This site on the head decoration protein poses a mixed chemical problem. Its exposed hydrophobic side chains lie among acidic and basic residues and stretches of accessible backbone, so a binder must cover the greasy patches without leaving polar groups buried and unpaired.

The target sequence is: MIVATEERSFRDVVIYRDDPVFSHKTRVFTTLAIDTVPGTLLASDGTAYESGNDLLIALDSHKAGSNVPVIVVDRGCVLNRAGLIGTDATAVTNAIAQIEASGLNRVSE

The starting binder, a helical miniprotein of 67 residues, is: SEYIYDELYNEFVEQQRSKFSDEEYENFTQTLFRALEFFLEDVDDEDSEEFIEELRIYMQRVVDELQ

A model of the two together, with the target as the first chain:
């Protein structure tokens, strides 16, 4: 079986977007401490998200490094629960709660 | 269509040229191109005045983040 490792799409994470002007944005991480793929949960400092309200969700793939321009979810999206990638299940559960609490996006089953 | 988008893109990046060094400009155009692939994913009407205005807003947001 062939797995397309470089063609994981933002569609694996974003099921629906209301308005492409606001659904995602480019965010430059001065330090990106981990590699990203679509769905990677990040804190604003470029480390892996654990909990709390400092949550960004990557939509493209990058290697860890300096001054990395990552595309992240902004607002008006319905996100695929299965597409969220955290350190562990607790981080994902925390992220879903934060996403829904913000009211900017929501998570589909 | 992609052709109208190409005209708007080329005009926009030319307008930004003086804001960037050569290396910064290359990084900007690559970053913008990537961001626009996401913006355009599901767009049906690339000729509308509404789309053109939205495209300009989106491109400006990318420049603002990189400045």
């Amino acid at each position: 079986m062939i797995v397309a490792t470089e063609e994981r799409s933002f569609r694996d994470v974003v099921i629906y977007r209301d308005d492409p002007v606001f659904s995602h944005k480019t965010r430059v991480f001065t330090t990106l401490a981990i590699d990203t793929v679509p769905g990677t949960l990040l804190a604003s400092d470029g480390t892996a998200y654990e909990s709390g309200n400092d949550l960004l969700i990557a939509l493209d793939s990058h290697k860890a490094g300096s001054n990395v321009p990552v595309i992240v979810v902004d607002r008006g999206c319905v996100l695929n629960r299965a597409g969220l990638i955290g350190t562990d299940a607790t981080a994902v559960t925390n992220a879903i709660a934060q996403i829904e609490a913000s009211g900017l996006n929501r998570v589909s089953e | 269509s992609e052709y109208i988008y190409d005209e708007l893109y080329n005009e926009f990046v030319e307008q930004q040229r003086s804001k960037f060094s050569d290396e910064e400009y290359e990084n900007f155009t690559q970053t913008l191109f990537r961001a626009l692939e996401f913006f355009l994913e599901d767009v049906d009407d690339e000729d509308s005045e509404e789309f053109i205005e939205e495209l300009r807003i989106y491109m400006q947001r990318v420049v603002d983040e990189l400045q």

Every structure and binding outcome described here is computed rather than measured. Each candidate mutates the reference, meaning the best design so far, and is compared with it. All mutations are in the binder, which meets the target with helices 2 and 3.

## Candidate 1: p.Phe38Tyr + p.Asp42Glu

On helix 2, Phe38 nestles among target Phe10, His24, Leu59, Asp60 and Ile71 and makes a backbone hydrogen bond to Arg17. Binder Asp42 forms salt bridges with target Arg11 and Arg17.

Computed binding goes down sharply, and the binder can no longer be placed reliably. A hydroxyl may suit the hydrophobic patch poorly, or the longer acid may misalign, but the two effects cannot be separated here.

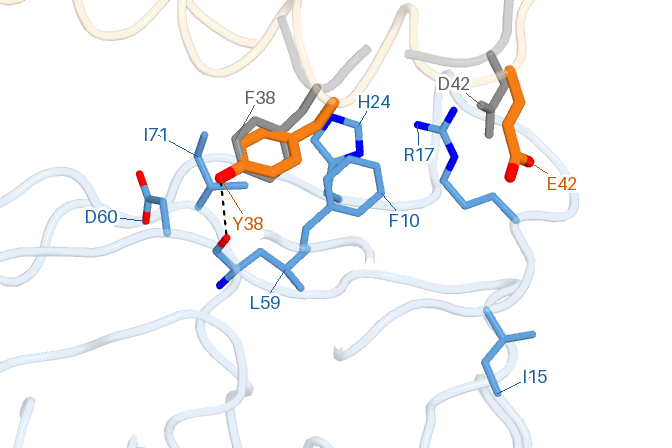
Mutations p.Phe38Tyr + p.Asp42Glu, with old side chains gray, new ones orange, and target residues including Phe10, Arg17, His24 and Ile71 blue. Throughout, dashed lines are the polar contacts of just the one model drawn; the text counts only contacts that most of the models share.

## Candidate 2: p.Phe39Met + p.Glu65Trp

Phe39, on helix 2, rests against target Pro20 and Val21 and has a backbone hydrogen bond to Arg17. Glu65, on helix 3, lies along target Thr26, Arg27 and Val28, bonding to the Val28 backbone.

The result is a large predicted loss, with no dependable model of the complex. Removing one ring or crowding the target strand with another could be responsible.

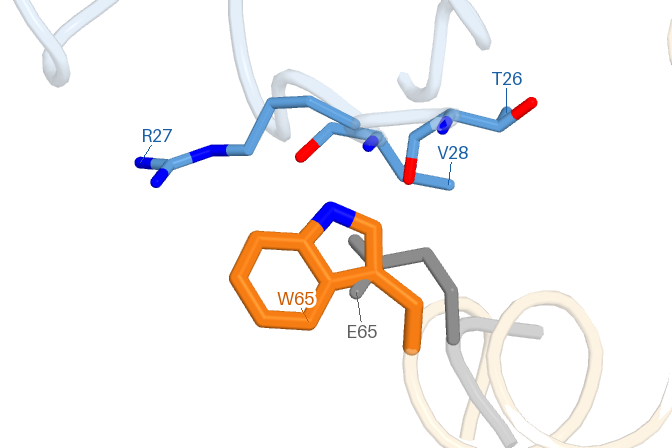
Mutation p.Glu65Trp beside target Thr26, Arg27 and Val28.

## Candidate 3: p.Arg34Lys + p.Tyr58Val

Arg34, on helix 2, only grazes target Asp60, Ser61 and Ile71. Tyr58, on helix 3, contacts target Val21 and His24, hydrogen bonding to the latter.

Predicted binding is stronger, and this candidate becomes the reference. Lys34 lies against target Ile71 and forms a salt bridge with Asp60, while Val58 keeps only the contact with target Val21. Nearby, binder Ala35 gains a backbone hydrogen bond to target His24. The smaller side chains may let the helices settle differently, though neither mutation can be credited alone.

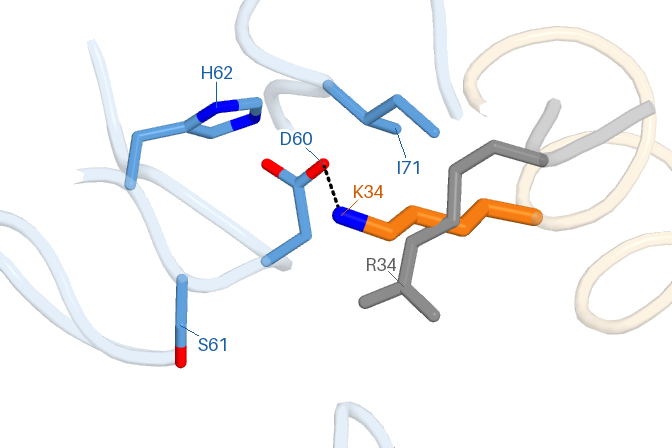
Mutation p.Arg34Lys with target Asp60, Ser61, His62 and Ile71.

## Candidate 4: p.Phe39Val

In the new reference, Phe39 still covers Pro20 and Val21 in a target loop.

Valine is predicted to be harmful. It only brushes target Arg17, Pro20 and His24, and binder Arg61 loses its salt bridge to target Asp74. Although hydrophobic, valine is probably too short to fill the space left by the ring.

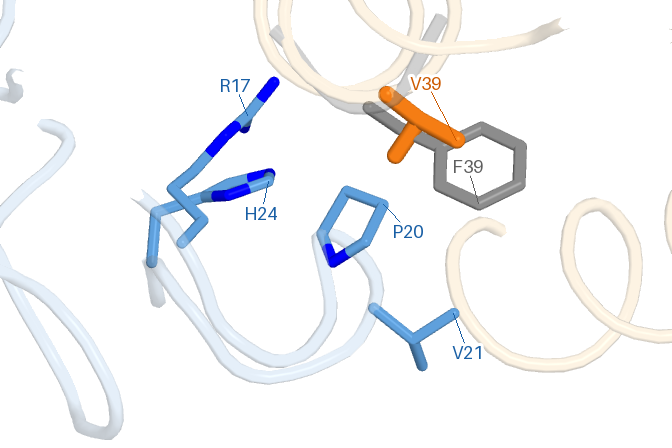
Mutation p.Phe39Val near target Arg17, Pro20, Val21 and His24.

## Candidate 5: p.Val58Leu + p.Arg61Glu

Val58 touches target Val21. One turn along helix 3, Arg61 hydrogen bonds to the backbone of that same valine and pairs with target Asp74.

Computed binding goes down. Leu58 finds no lasting contact, and Glu61 hardly reaches target Val21. Reversing the charge that faces an aspartate is a plausible cause, although the leucine may contribute.

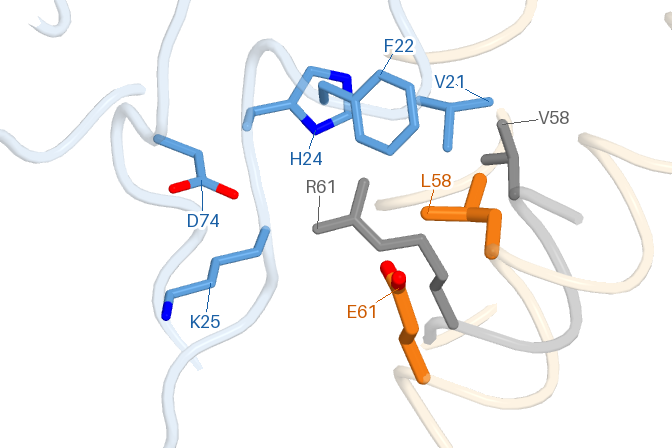
Mutations p.Val58Leu + p.Arg61Glu with target Val21, Phe22, His24 and Asp74.

## Candidate 6: p.Arg61Ile

Here Arg61, which links the target's Val21 backbone and Asp74, changes alone.

Predicted binding is much weaker, and no trustworthy placement emerges. An isoleucine side chain offers neither charge nor hydrogen bond donors, which suggests that hydrophobic bulk cannot replace arginine's polar interactions.

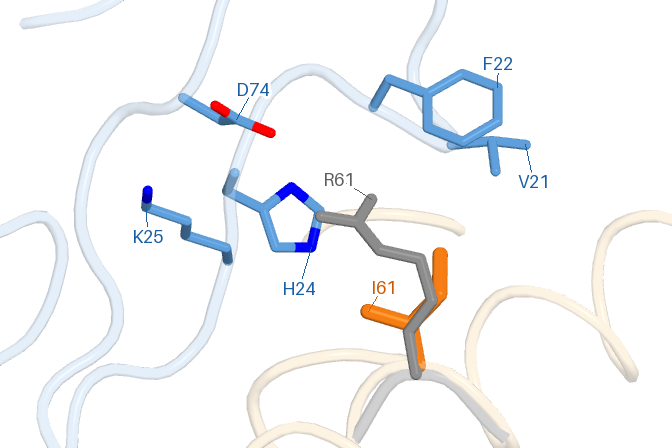
Mutation p.Arg61Ile near target Val21, Phe22 and Asp74.

## Candidate 7: p.Glu41Gln

Glu41, on helix 2, leans against target Phe10 and Arg11, and in the starting model it forms a salt bridge with that arginine.

The mutation is predicted to diminish binding greatly. Gln41 still touches target Phe10 but loses Arg11. Because glutamine has nearly the same shape as glutamate, the missing negative charge is the likely cause.

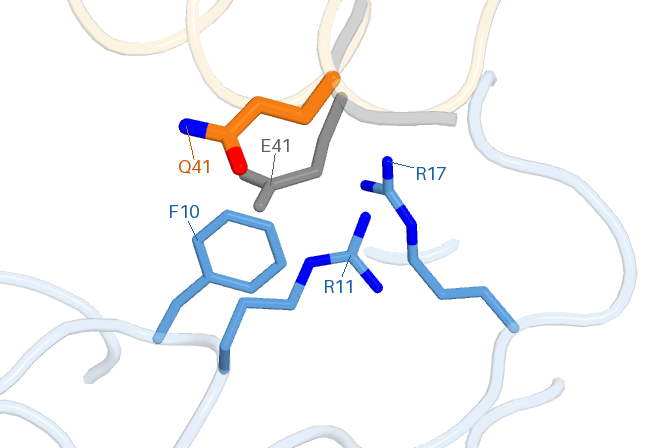
Mutation p.Glu41Gln beside target Phe10, Arg11 and Arg17.

## Candidate 8: p.Arg61Asp

A short acid replaces Arg61, the partner of target Asp74 and the Val21 backbone.

This brings a predicted loss. Asp61 makes no consistent contact, and binder Lys34 loses its packing against target Asp60 and Ile71. The absence of arginine's reach and charge again seems to matter, though the contacts do not explain why isoleucine fares worse than aspartate.

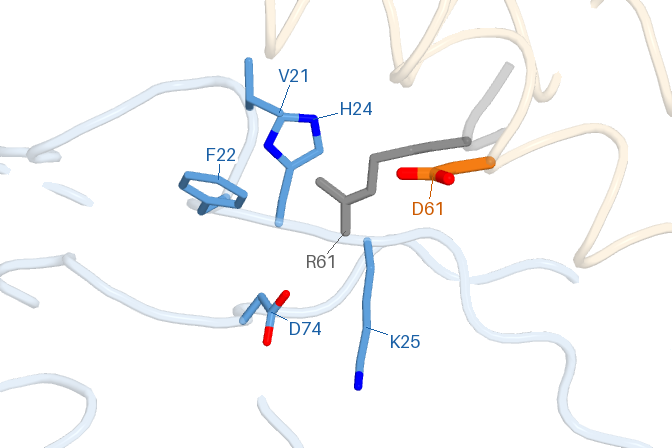
Mutation p.Arg61Asp with target Val21, His24 and Asp74.

## Candidate 9: p.Glu65Gln

In the reference, Glu65 lies against target Lys25 and Thr26 and hydrogen bonds to the Thr26 backbone.

Computed binding goes up, and Gln65 is carried forward. Its own contacts are unchanged, but binder Arg61 now also touches target Phe22 and bonds to the His24 backbone, while coming near the like-charged Arg75. A neutral amide may cost less to bury against a strand than an acid does.

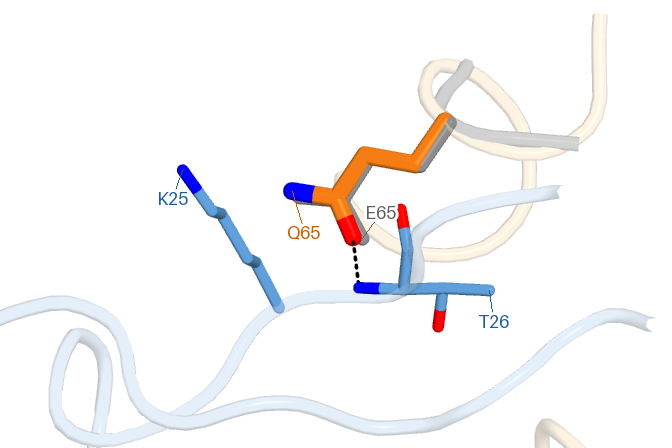
Mutation p.Glu65Gln beside target Lys25 and Thr26.

## Candidate 10: p.Glu41Asn + p.Glu54Gln

Glu41 now forms a salt bridge with target Arg11. Glu54, on helix 3, touches target Val21 and sits near another acid, target Asp19.

Together the mutations are predicted to be harmful. Asn41 contacts target Phe10 and Arg11, with a hydrogen bond replacing the salt bridge, and Gln54 stays on target Val21. Any relief of repulsion at position 54 seems to be outweighed by the lost charge pair, though neither change is isolated.

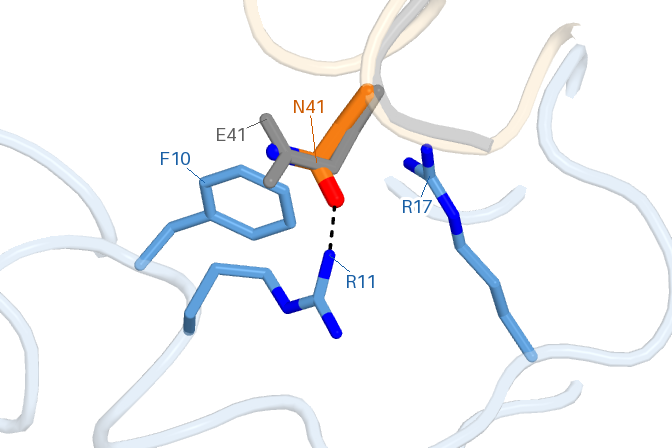
Mutation p.Glu41Asn with target Phe10, Arg11 and Arg17.

## Candidate 11: p.Glu54Asp

This mutation shortens Glu54, which rests on target Val21 close to Asp19.

It is predicted to be harmless, with binding about level, and the reference keeps Glu54. Asp54 holds the contact with target Val21 and no longer approaches Asp19, suggesting that this repulsion costs little.

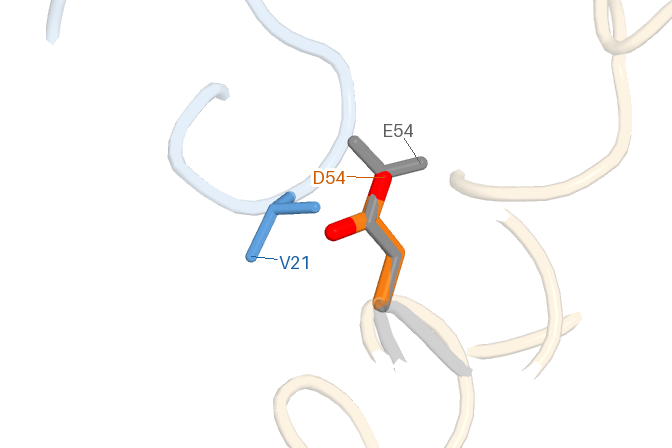
Mutation p.Glu54Asp next to target Val21.

## Candidate 12: p.Asp42Glu

Asp42 pairs with both Arg11 and Arg17 of the target.

Predicted binding is weaker with glutamate, which keeps only the salt bridge to target Arg11. The charge is the same, so the extra methylene probably carries the carboxylate out of position for target Arg17.

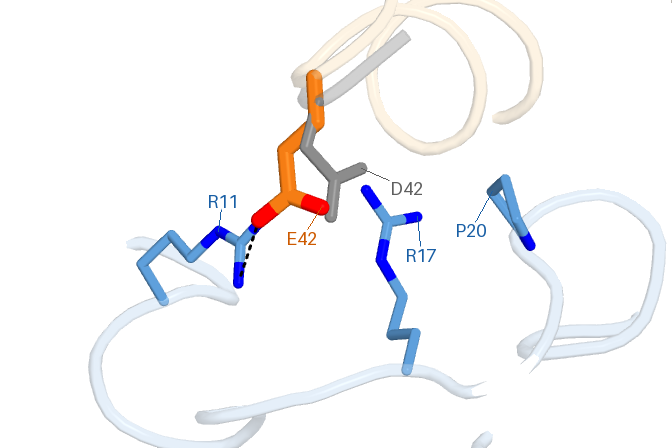
Mutation p.Asp42Glu near target Arg11, Arg17 and Pro20.

## Candidate 13: p.Gln65Tyr + p.Leu66Val

Gln65 contacts target Lys25 and Thr26 and bonds to the Thr26 backbone. Its neighbor Leu66 only skims target Thr26, Val28 and Pro69.

Computed binding goes down steeply, leaving the binder's position uncertain. As with tryptophan in candidate 2, an aromatic ring at position 65 may fit the strand poorly, but both candidates carry a second mutation.

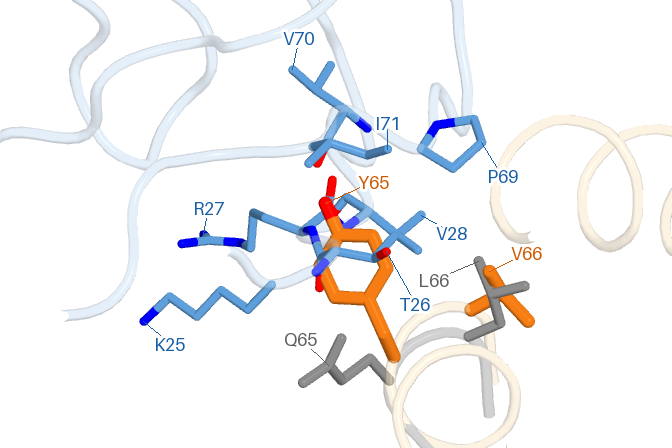
Mutations p.Gln65Tyr + p.Leu66Val, overlaid on the reference pose, with target Lys25, Thr26, Val28 and Pro69.

## Candidate 14: p.Asp42Gln + p.Arg61Asp

Asp42 bridges target Arg11 and Arg17, while Arg61 engages target Phe22, Asp74 and the backbones of Val21 and His24.

The predicted loss is large, and the complex cannot be modelled with confidence. Asp61 alone was already unfavorable in an earlier reference, and removing salt bridges from both helices probably compounds the cost.

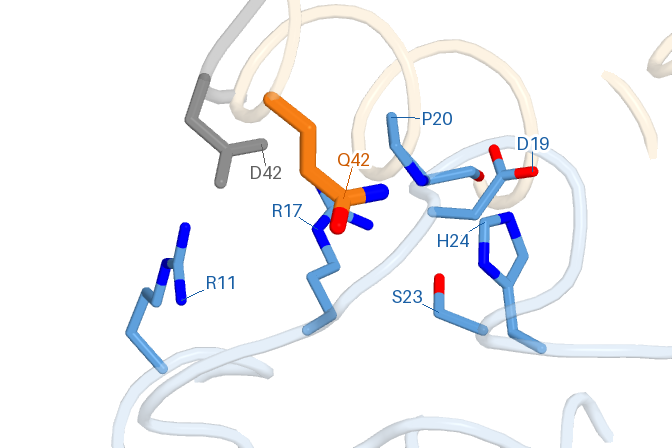
Mutation p.Asp42Gln, overlaid on the reference pose, near target Arg11, Arg17 and Asp19.

## Candidate 15: p.Glu41Tyr

An aromatic ring takes the place of Glu41, the charge partner of target Arg11.

The mutation is predicted to be very harmful. Tyr41 touches target Phe10 and Arg11 without a salt bridge. Other contacts shift too: binder Lys34 and Phe38 leave target Ile71, and binder Phe39 leaves target Val21. Added bulk apparently cannot make up for the charge.

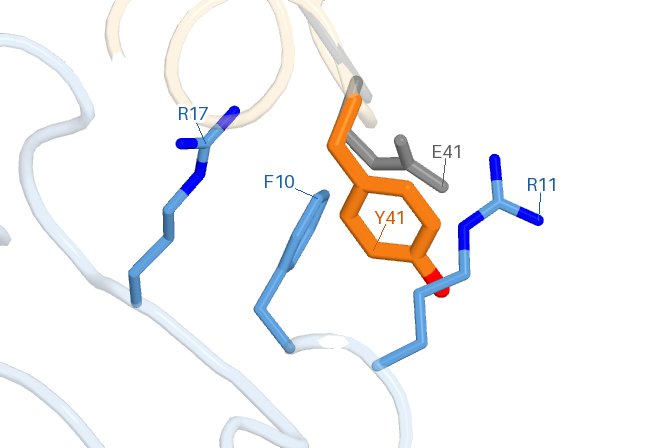
Mutation p.Glu41Tyr beside target Phe10, Arg11 and Arg17.

## Candidate 16: p.Ala35Ser

Ala35, on helix 2, makes a backbone hydrogen bond to target His24.

Serine is predicted to boost binding and joins the reference. The same bond persists and no new contact appears, so the contacts leave this gain unexplained.

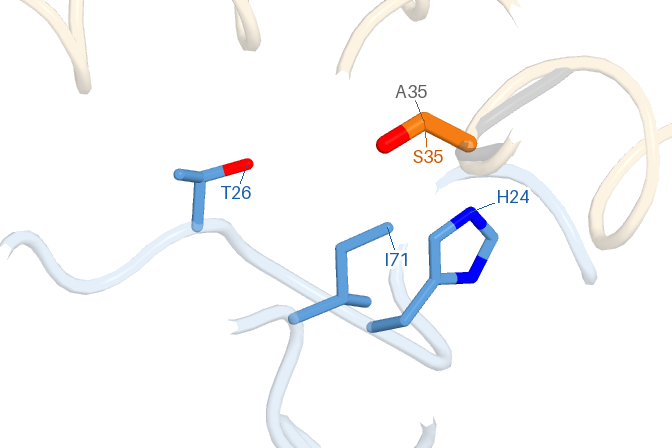
Mutation p.Ala35Ser with target His24, Thr26 and Ile71.

## Candidate 17: p.Glu54Arg + p.Arg61Gly

Glu54 sits on target Val21 near Asp19. Arg61 holds target Phe22, Asp74 and the backbones of Val21 and His24.

Computed binding goes down. Arg54 gains a salt bridge to target Asp19, but Gly61 has no stable contact, and binder Asp42 loses its pairing with target Arg11. The new charge pair probably cannot repay the loss of Arg61, and glycine may also loosen the helix.

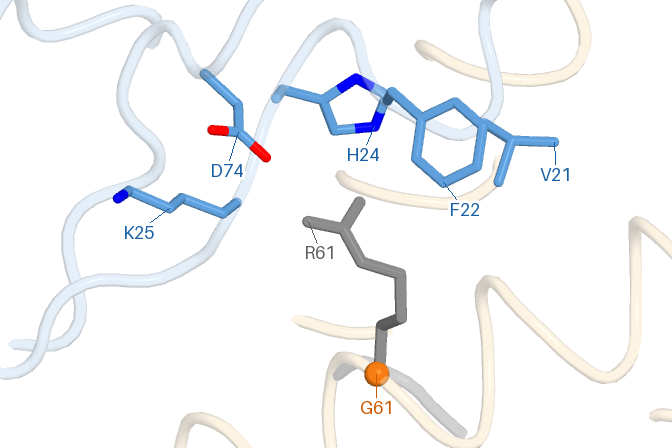
Mutation p.Arg61Gly near target Val21, Phe22, His24 and Asp74.

## Candidate 18: p.Asn27Gln + p.Leu66Met

Asn27, on helix 2, touches target Pro69, and Leu66, on helix 3, now rests on target Thr26.

The pair gives a predicted gain and is kept. Gln27 adds a hydrogen bond to the backbone of target Asn67, while Met66 spans target Thr26 and Pro69. Longer reach may help at either position or both.

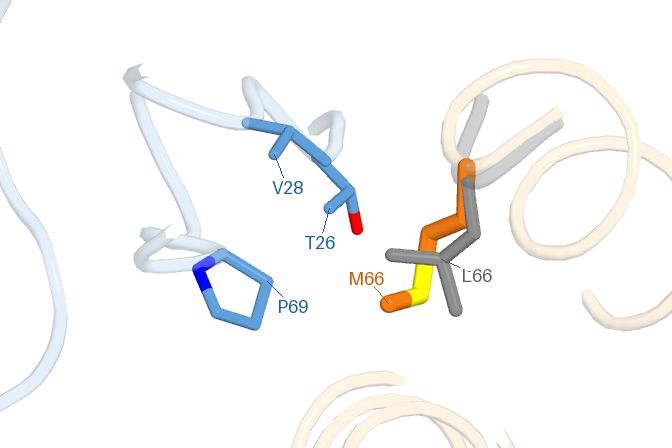
Mutation p.Leu66Met with target Thr26, Val28 and Pro69.

## The resulting design

Candidate 18 is the best design overall, with far stronger predicted binding than the start and a confidently modelled interface. It carries p.Asn27Gln + p.Arg34Lys + p.Ala35Ser + p.Tyr58Val + p.Glu65Gln + p.Leu66Met.

Its sequence is: SEYIYDELYNEFVEQQRSKFSDEEYEQFTQTLFKSLEFFLEDVDDEDSEEFIEELRIVMQRVVDQMQ

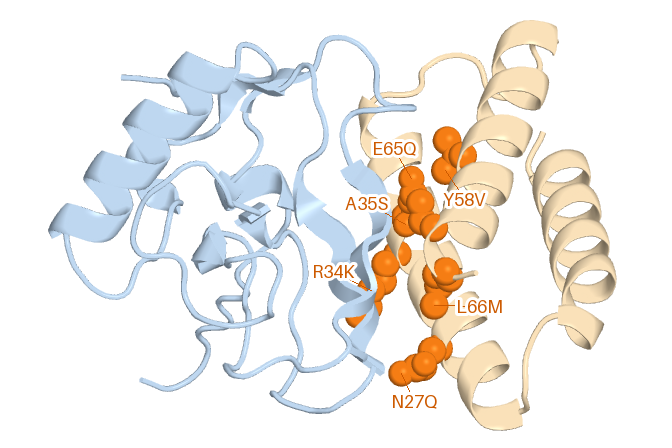
The whole final complex, with the target pale blue, the binder pale orange, and side chains that differ from the start as orange spheres.

On binder helix 2, the predictions favor large hydrophobic rings next to well-placed acids. Phe38 covers the target patch of Phe10, His24, Leu59 and Ile71, and Phe39 reaches target Pro20 and Val21. Glu41 supplies a negative charge for target Arg11, and the shorter Asp42 suits target Arg17. On helix 3, they favor Arg61, which joins target Asp74 to the loop backbone, and a neutral Gln65 against the backbone of target Thr26.

Around these positions, the predictions prefer serine to alanine at binder position 35. They also favor Lys34 with Val58 and Gln27 with Met66, each supported only as a pair. Position 54 accepts either acid.

The models argue against removing the charge at binder position 41, lengthening Asp42, shrinking Phe39 or replacing Arg61, and less certainly against an aromatic residue at position 65. Overall, they favor a binder that covers the hydrophobic patches, meets the target's key charges at the proper distance, and offers hydrogen bonds to its exposed backbone.